Engineer: The target is an HD/PDEase domain-containing protein from Guyparkeria.

Target sequence: MTTTASSPIDFFASHPSLVVRDALNLAIAAHEGQVRRYTGEPFVLHPVAVAHLVAAYERDPLVLAAALLHDVVEDTEVTAADLASRFPASVVRMVLSLTNPSRPDDGDRTARKAIDHAHVAQADPRAQTIKYADVYLNVQSIARHDPDFAKRVYLPQKASLIRRLSRGHPVLRRRVRESIDALMDQLLAD

Starting minibinder sequence: MFSRFLRFAYEEGDDDDDDFFQYSYDLFIKKHGDDFSPEEIEQLKAFAAELKELHDNHPWGGL

Predicted complex (target, then binder):
């Protein structure tokens, strides 16, 4: 019997795979003290929710671990080397494939975007599935809490991203596209 | 004019978060700029810059 009715955190804390439990514990520690704007909820609830959505489409515990950890390099002091010391190489690669590789010293805006676009287009299909779940949950929250920002900025940007990420789980990709389109239609009708 | 640009960025924009609106503006003007006066083009440029500012200053910008 699963205990997902109590929380997505409990789902992963009781997960039979050690790598999933280790990923949850690192995500909790790394995001300690971070909160989401407008809701005030602990930030770690976001990657946990992302991983929980991914679990409906991916069974591999390495993918679930990567989903739990997908923001730790981007948003915390955890480094790629830290991850490599604690997690299998495939987890590290998936996390890094979702992190922008370009740096300010990689050239002007056009050169940096070419690097980032090629990186995203080559992302492991499973990493793209993680990104679909991330966008899906962010779109729902942002449209609810700041519909003007969603309409003017977030939804256009993410529609473009989802068009570029064509290799992830096709059912989840379709759900995300349909959700973005429905919200945009609703908000443009204002 | 601004709604037309927003719809274009939504349907045809091709970039990620940081410079999405500058590139959407460039593409929009390339394809449709002849429909607008020089004054309207400047207003569209300012609008795209405003959207970039909203992105840069918003806690959810870049998510």
């Amino acid at each position: 019997m699963t205990t997902t009715a109590s929380s997505p955190i409990d789902f992963f804390a009781s997960h039979p795979s050690l790598v999933v439990r280790d990923a949850l514990n690192l995500a909790i520690a790394a995001h300690e003290g971070q909160v989401r704007r407008y809701t005030g909820e602990p930030f770690v609830l976001h990657p946990v929710a992302v991983a929980h959505l991914v679990a409906a489409y991916e069974r591999d515990p390495l993918v679930l671990a990567a989903a739990l950890l997908h923001d730790v390099v981007e948003d915390t002091e955890v480094t790629a080397a830290d991850l490599a010391s604690r997690f299998p190489a495939s987890v590290v690669r998936m996390v890094l494939s979702l992190t922008n590789p370009s740096r300010p010293d990689d050239g002007d805006r056009t050169a940096r975007k070419a690097i980032d676009h090629a990186h995203v287009a080559q992302a492991d299909p499973r990493a793209q599935t993680i990104k679909y779940a991330d966008v899906y949950l962010n779109v729902q929250s942002i449209a609810r809490h700041d519909p003007d920002f969603a309409k003017r900025v977030y939804l256009p940007q993410k529609a473009s991203l989802i068009r570029r990420l064509s290799r992830g789980h096709p059912v989840l990709r379709r759900r995300v596209r349909e959700s973005i389109d429905a919200l945009m239609d609703q908000l443009l009708a204002d | 004019m601004f709604s037309r640009f927003l719809r274009f960025a939504y349907e045809e924009g091709d970039d990620d978060d940081d410079d999405f609106f500058q590139y959407s503006y460039d593409l929009f003007i390339k394809k449709h700029g002849d429909d607008f006066s020089p004054e309207e083009i400047e207003q569209l440029k300012a609008f795209a810059a405003e959207l970039k500012e909203l992105h840069d200053n918003h806690p959810w910008g870049g998510l």

Analyst: All structures and binding outcomes here are predictions from computer-modelled interfaces, not measurements.

Engineer: The first round is D14->I, in the binder loop after helix 1. What does it do?

Analyst: The starting design has no reliable docked position, so D14 has no known partners. The variant ranks about the same and is just as hard to place. The starting sequence remains the working design.

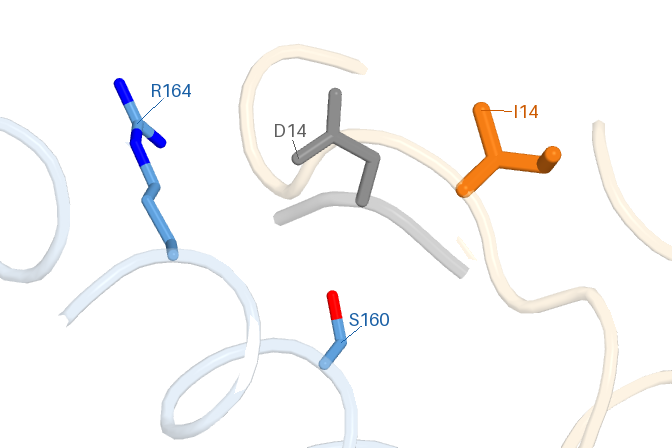
D14->I is shown with target S160 and R164, with the old side chain gray, the new one orange and target residues blue. Here and below, any dashes link polar atoms that lie close in one sampled model; only those that persist from model to model count as bonds in the text.

Engineer: What about R7->Q in helix 1, together with G13->P in the loop?

Analyst: Neither original residue has contacts that can be trusted. The pair is predicted to weaken binding and is dropped. With the pose still uncertain, neither replacement can be singled out.

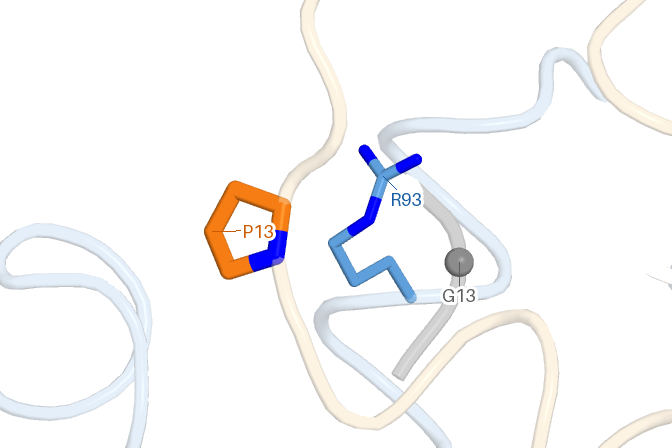
G13->P is shown with target R93, with the old binder laid onto the new pose.

Engineer: And G13->N alone, at that same unplaced glycine?

Analyst: It ranks worse than the working design, again without a dependable pose. Both variants that remove G13 lose ground, so the loop may need glycine's backbone freedom, but no contacts confirm this.

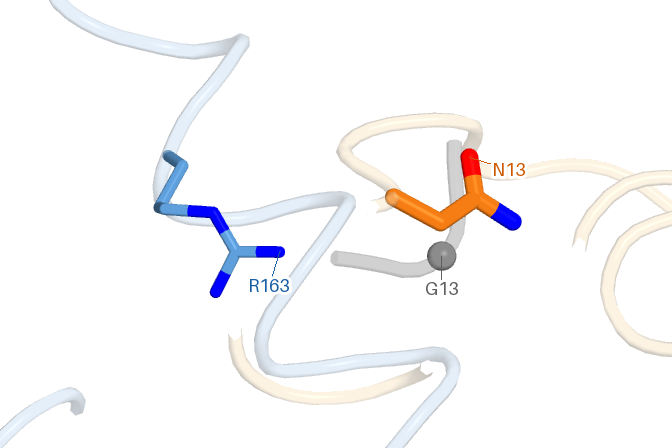
G13->N is shown with target R163.

Engineer: How does W60->Y fare, in the binder's tail?

Analyst: The tryptophan's partners are also unknown at this stage. Tyrosine is disfavored by the calculation, and the docking is too uncertain to say why. W60 stays.

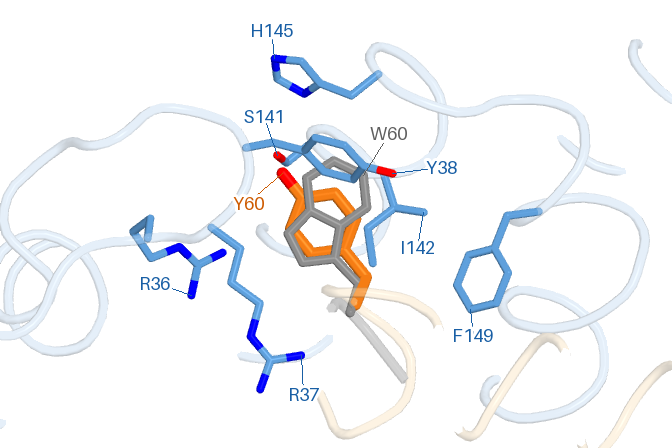
W60->Y is shown with target R37, Y38, I142 and H145, among others.

Engineer: Back in the loop after helix 1, what happens with D15->P?

Analyst: D15 has no assignable contacts. The variant is expected to be a far stronger binder and becomes the working design. The complex now has a well-defined pose, although P15 only grazes target S160 and R164. Proline restricts the backbone, so it may hold the loop in a shape that fits. Removing a charge from a run of aspartates could also help.

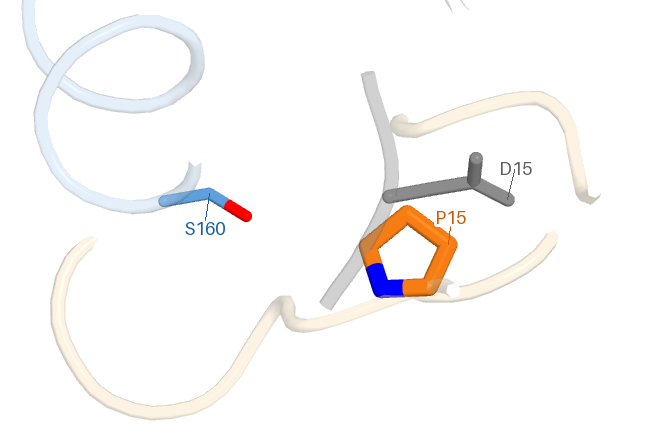
D15->P is shown with target S160, with the old binder laid onto the new pose.

Engineer: Next come D14->L in the loop and D56->Q in helix 3. What do those aspartates touch?

Analyst: D14 forms a hydrogen bond with target S160 and a salt bridge with R163. D56 has backbone-mediated hydrogen bonds with target R109, but lies near the like-charged D108. Replacing both is expected to reduce affinity, so neither change is kept. L14 merely brushes target S160, while Q56 keeps the links to R109 and hydrogen-bonds to target T110. Losing D14's polar contacts may be the cost, but this round cannot separate the effects.

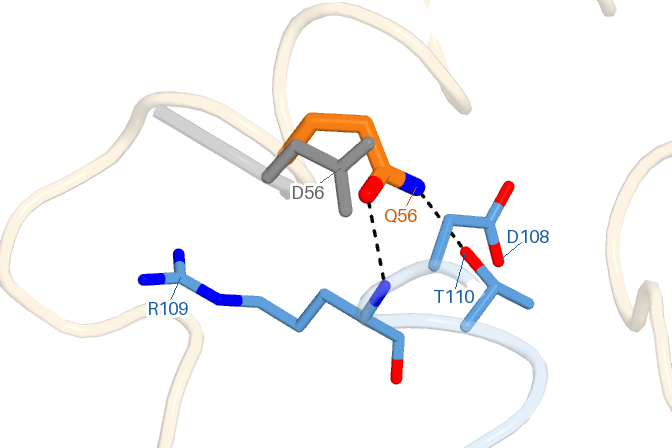
D56->Q is shown with target D108, R109 and T110.

Engineer: What about Y10->A in helix 1?

Analyst: Y10 rests against target P156, A159, D181 and M184, hydrogen-bonding to D181 and, through its backbone, to R163. Alanine is predicted to strengthen binding and is carried forward. A10 retains the contacts with P156, M184 and R163. Binder E11 gains a salt bridge to target R177 and a backbone hydrogen bond to R163, though it nears the acidic D181, and binder D14 loses its links to target S160 and R163. A smaller side chain plausibly lets the end of the helix settle more favorably.

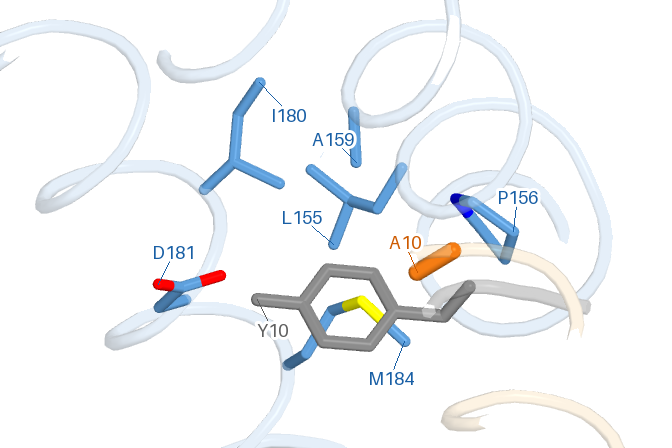
Y10->A is shown with target residues including P156, A159, D181 and M184.

Engineer: How about the loop pair D16->F and D17->A?

Analyst: D16 makes a salt bridge with target R164, and D17 has only slight contact with target T110 and A114. The pair is expected to enhance affinity and joins the working design. F16 lies against target H117, A118, A121 and R164, while A17 stays peripheral and binder D14 takes over the salt bridge. Covering that patch with an aromatic ring is a likely benefit, though neither replacement is tested alone.

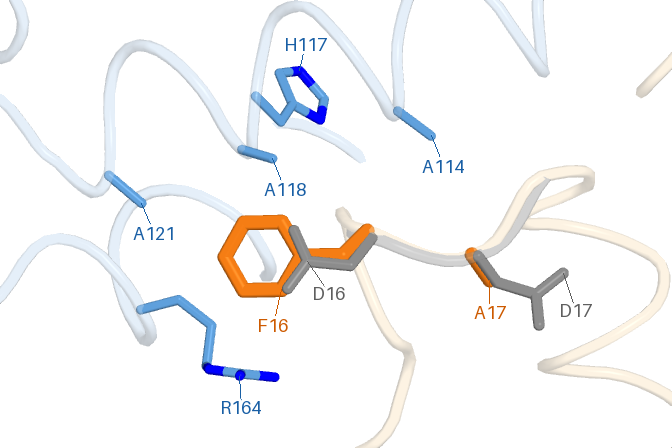
D16->F and D17->A are shown with target A114, H117, A118, A121 and R164.

Engineer: What follows from D18->H in that loop with W60->N in the tail?

Analyst: D18 touches target A111, and its backbone hydrogen-bonds to T110 and A111. W60 sits against target R37, Y38 and I142, with a hydrogen bond to Y38. Predicted binding is essentially unchanged, and the working design stands. H18 keeps the A111 contacts, while N60 reaches only R37. The tryptophan's wider contacts apparently add little here, unless the histidine offsets their loss.

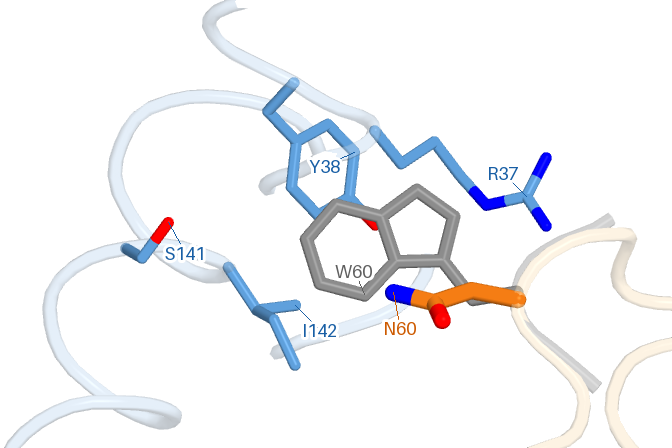
W60->N is shown with target R37, Y38, S141 and I142.

Engineer: And H55->S in helix 3?

Analyst: H55 contacts target R109, T110, K113 and V153, with a backbone hydrogen bond to R109. The calculation has no real preference, so histidine stays. S55 still touches V153 and hydrogen-bonds to R109, which may be enough to make up for its smaller size.

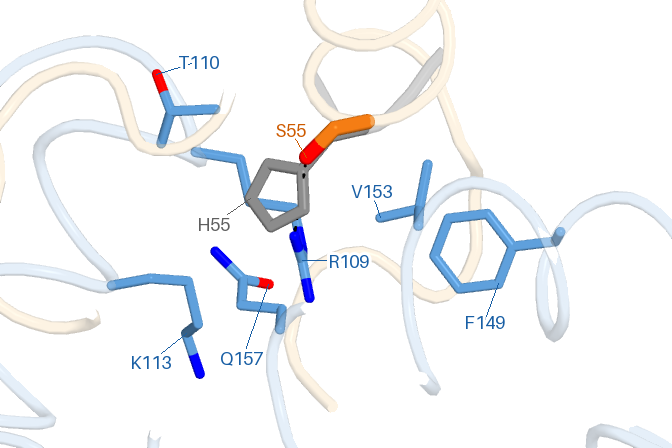
H55->S is shown with target residues including R109, T110, K113 and V153.

Engineer: What does F21->E do in helix 2?

Analyst: F21 leans on target T110 and V153. The glutamate variant is expected to be a weaker binder and is set aside. E21 hardly reaches V153, and binder P15 loses the contacts it now has with target H117. A carboxylate is probably a poor substitute for a ring against these methyl-bearing side chains.

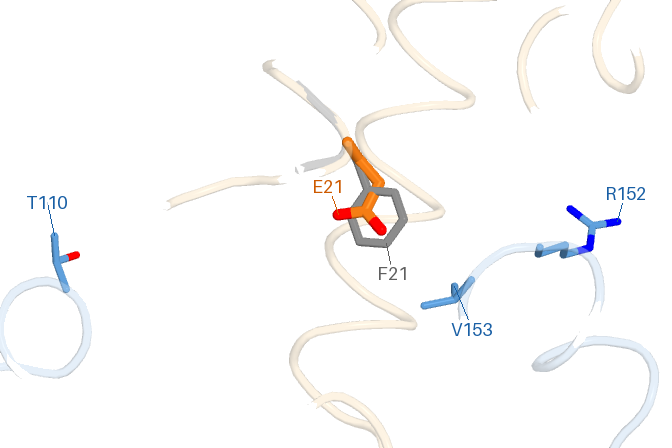
F21->E is shown with target T110, R152 and V153.

Engineer: Suppose E12->R in helix 1 is combined with F20->I in helix 2.

Analyst: E12 only skims target R163, whereas F20 nestles against target P156, Q157 and S160. This variant ranks far worse and is not kept. It no longer has a reliable pose. Branched isoleucine may fail to fill the ring's place, or the new arginine may repel target R163; either or both could be responsible.

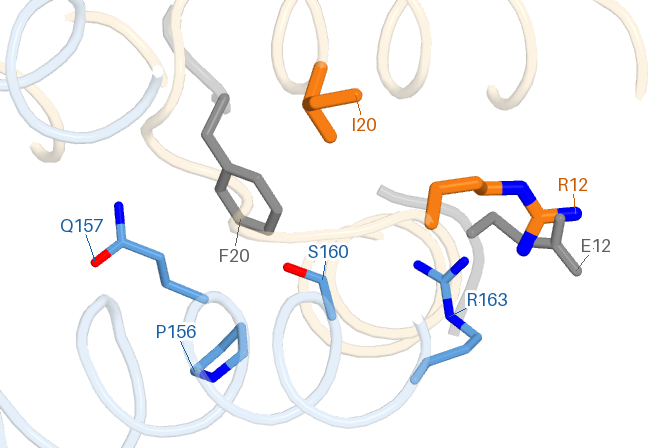
F20->I and E12->R are shown with target P156, Q157, S160 and R163, with the variant laid onto the earlier design's pose.

Engineer: What about W60->V by itself?

Analyst: W60 still spans target R37, Y38 and I142. Valine ranks about level with it and is not adopted. V60 touches only R37, suggesting that the large ring and its hydrogen bond are dispensable in this working design, although the starting design was sensitive to a change here.

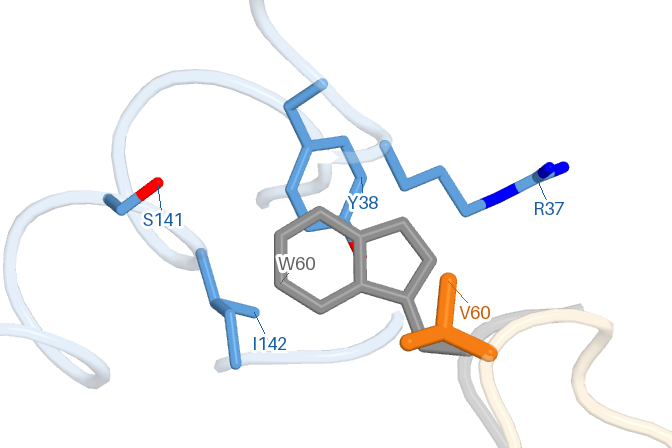
W60->V is shown with target R37, Y38, S141 and I142.

Engineer: How does K52->N in helix 3 compare?

Analyst: K52 forms a salt bridge with target D108 and a hydrogen bond with T110. The replacement is predicted to weaken binding, so lysine stays. N52 hydrogen-bonds to D108, but the charge pairing is gone, and binder D18 and F21 also lose contact with target T110. Lysine's reach and positive charge both seem useful here.

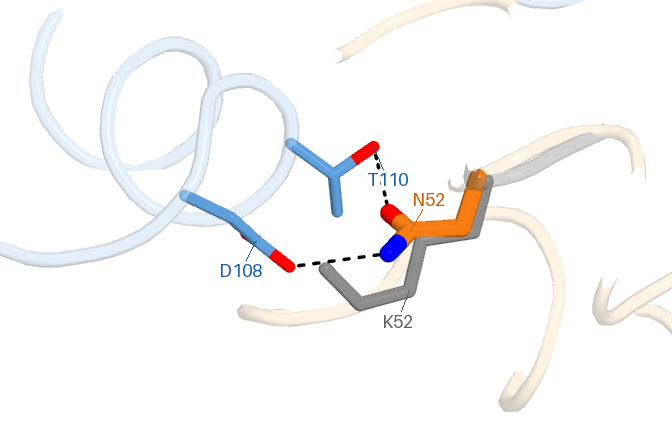
K52->N is shown with target D108 and T110.

Engineer: And Y25->F in helix 2, paired with W60->Y?

Analyst: Y25 has no persistent target partner, while W60 has its contacts with target R37, Y38 and I142. Expected affinity stays about the same, and the pair is not carried forward. F25 remains uninvolved, and Y60 touches R37 and Y38 without the hydrogen bond. W60->Y ranked worse in the starting design, so its effect appears to depend on the surrounding sequence.

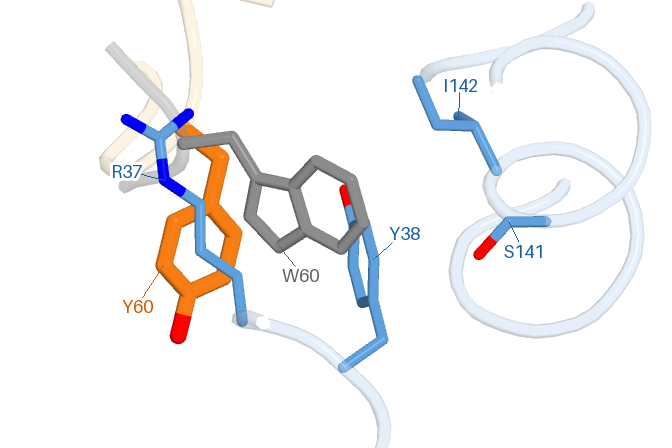
W60->Y is shown with target R37, Y38, S141 and I142.

Engineer: What happens with D19->Q, just before helix 2?

Analyst: D19 makes only glancing contact with target T110. Glutamine is neither favored nor disfavored by the calculation, so D19 remains. Q19 gains a hydrogen bond to target D108. Target T110 gains one from binder H55 but loses contacts with binder D18, F21 and K52, so the changes may cancel.

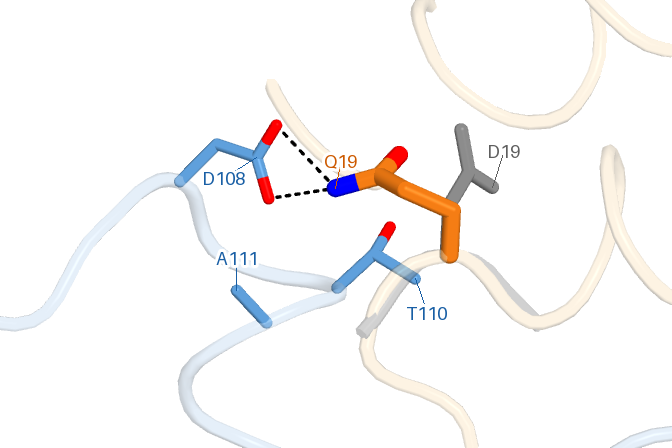
D19->Q is shown with target D108, T110 and A111.

Engineer: What about H58->G in the tail?

Analyst: H58 hydrogen-bonds to target D146, rests on F149 and binds R109 through its backbone. The variant ranks much like the working design, which is retained. G58 keeps the backbone bond, and binder W60 picks up target D146, perhaps compensating for the missing side chain.

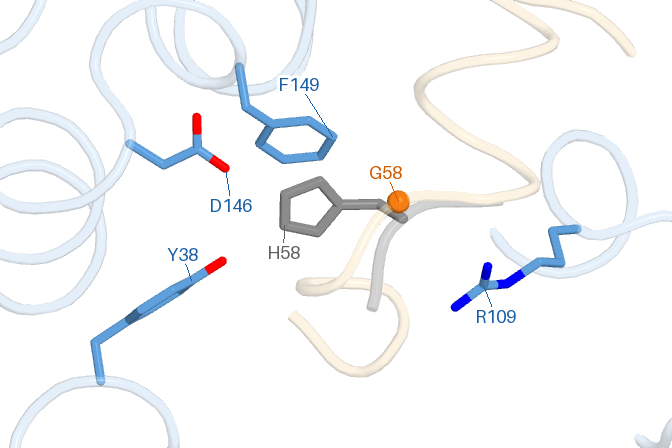
H58->G is shown with target Y38, R109, D146 and F149.

Engineer: And G62->Y, further along the tail?

Analyst: G62 lightly brushes target N100 and K113. Predicted affinity hardly moves, so glycine stays. Y62 hydrogen-bonds to K113 through its backbone, but the ring finds no steady partner, which may be why it adds nothing.

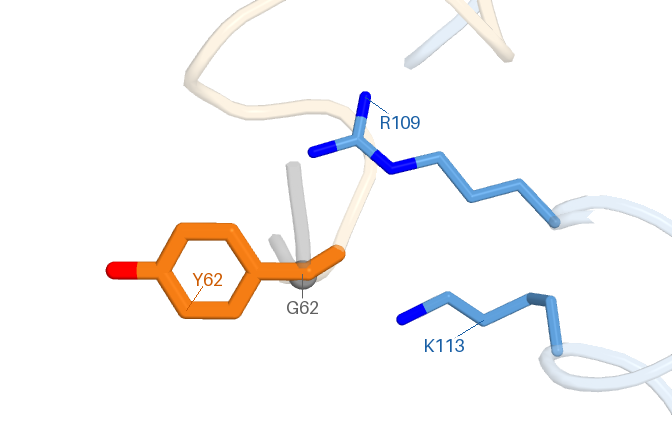
G62->Y is shown with target R109 and K113.

Engineer: Which design ranks best overall?

Analyst: The one carrying Y10->A, D15->P, D16->F and D17->A. It is expected to be a far stronger binder than the start, and its interface is modelled with confidence.

Final sequence: MFSRFLRFAAEEGDPFADDFFQYSYDLFIKKHGDDFSPEEIEQLKAFAAELKELHDNHPWGGL

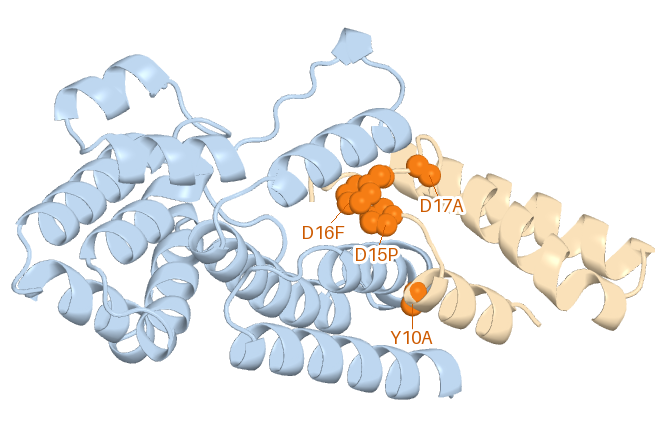
The whole final complex is shown with the target pale blue, the binder pale orange and side chains that differ from the start as orange spheres.

Engineer: So what does this target want from a binder?

Analyst: The predictions favor a less acidic, probably stiffer loop after helix 1. Proline at binder position 15 has the clearest support, and in the final model it lies against target H117, S160, L161 and R164. Beside it, they favor F16 and A17 as a pair, with the ring covering target H117, A118 and A121. At binder position 10, small alanine is preferred to tyrosine against target P156 and M184.

They also favor keeping nonpolar rings on helix 2: F21 against target T110 and V153, and probably F20 against target P156, Q157 and S160. Binder position 52 is best served by a long, positive side chain that reaches target D108. Binder positions 19, 55, 58, 60 and 62 tolerate the replacements tried in the final background, even where the original residue looks well connected.

The predictions argue against an acid at binder position 21, a short neutral residue at 52 and giving up the glycine at 13. They also disfavor D14->L with D56->Q and, most strongly, E12->R with F20->I.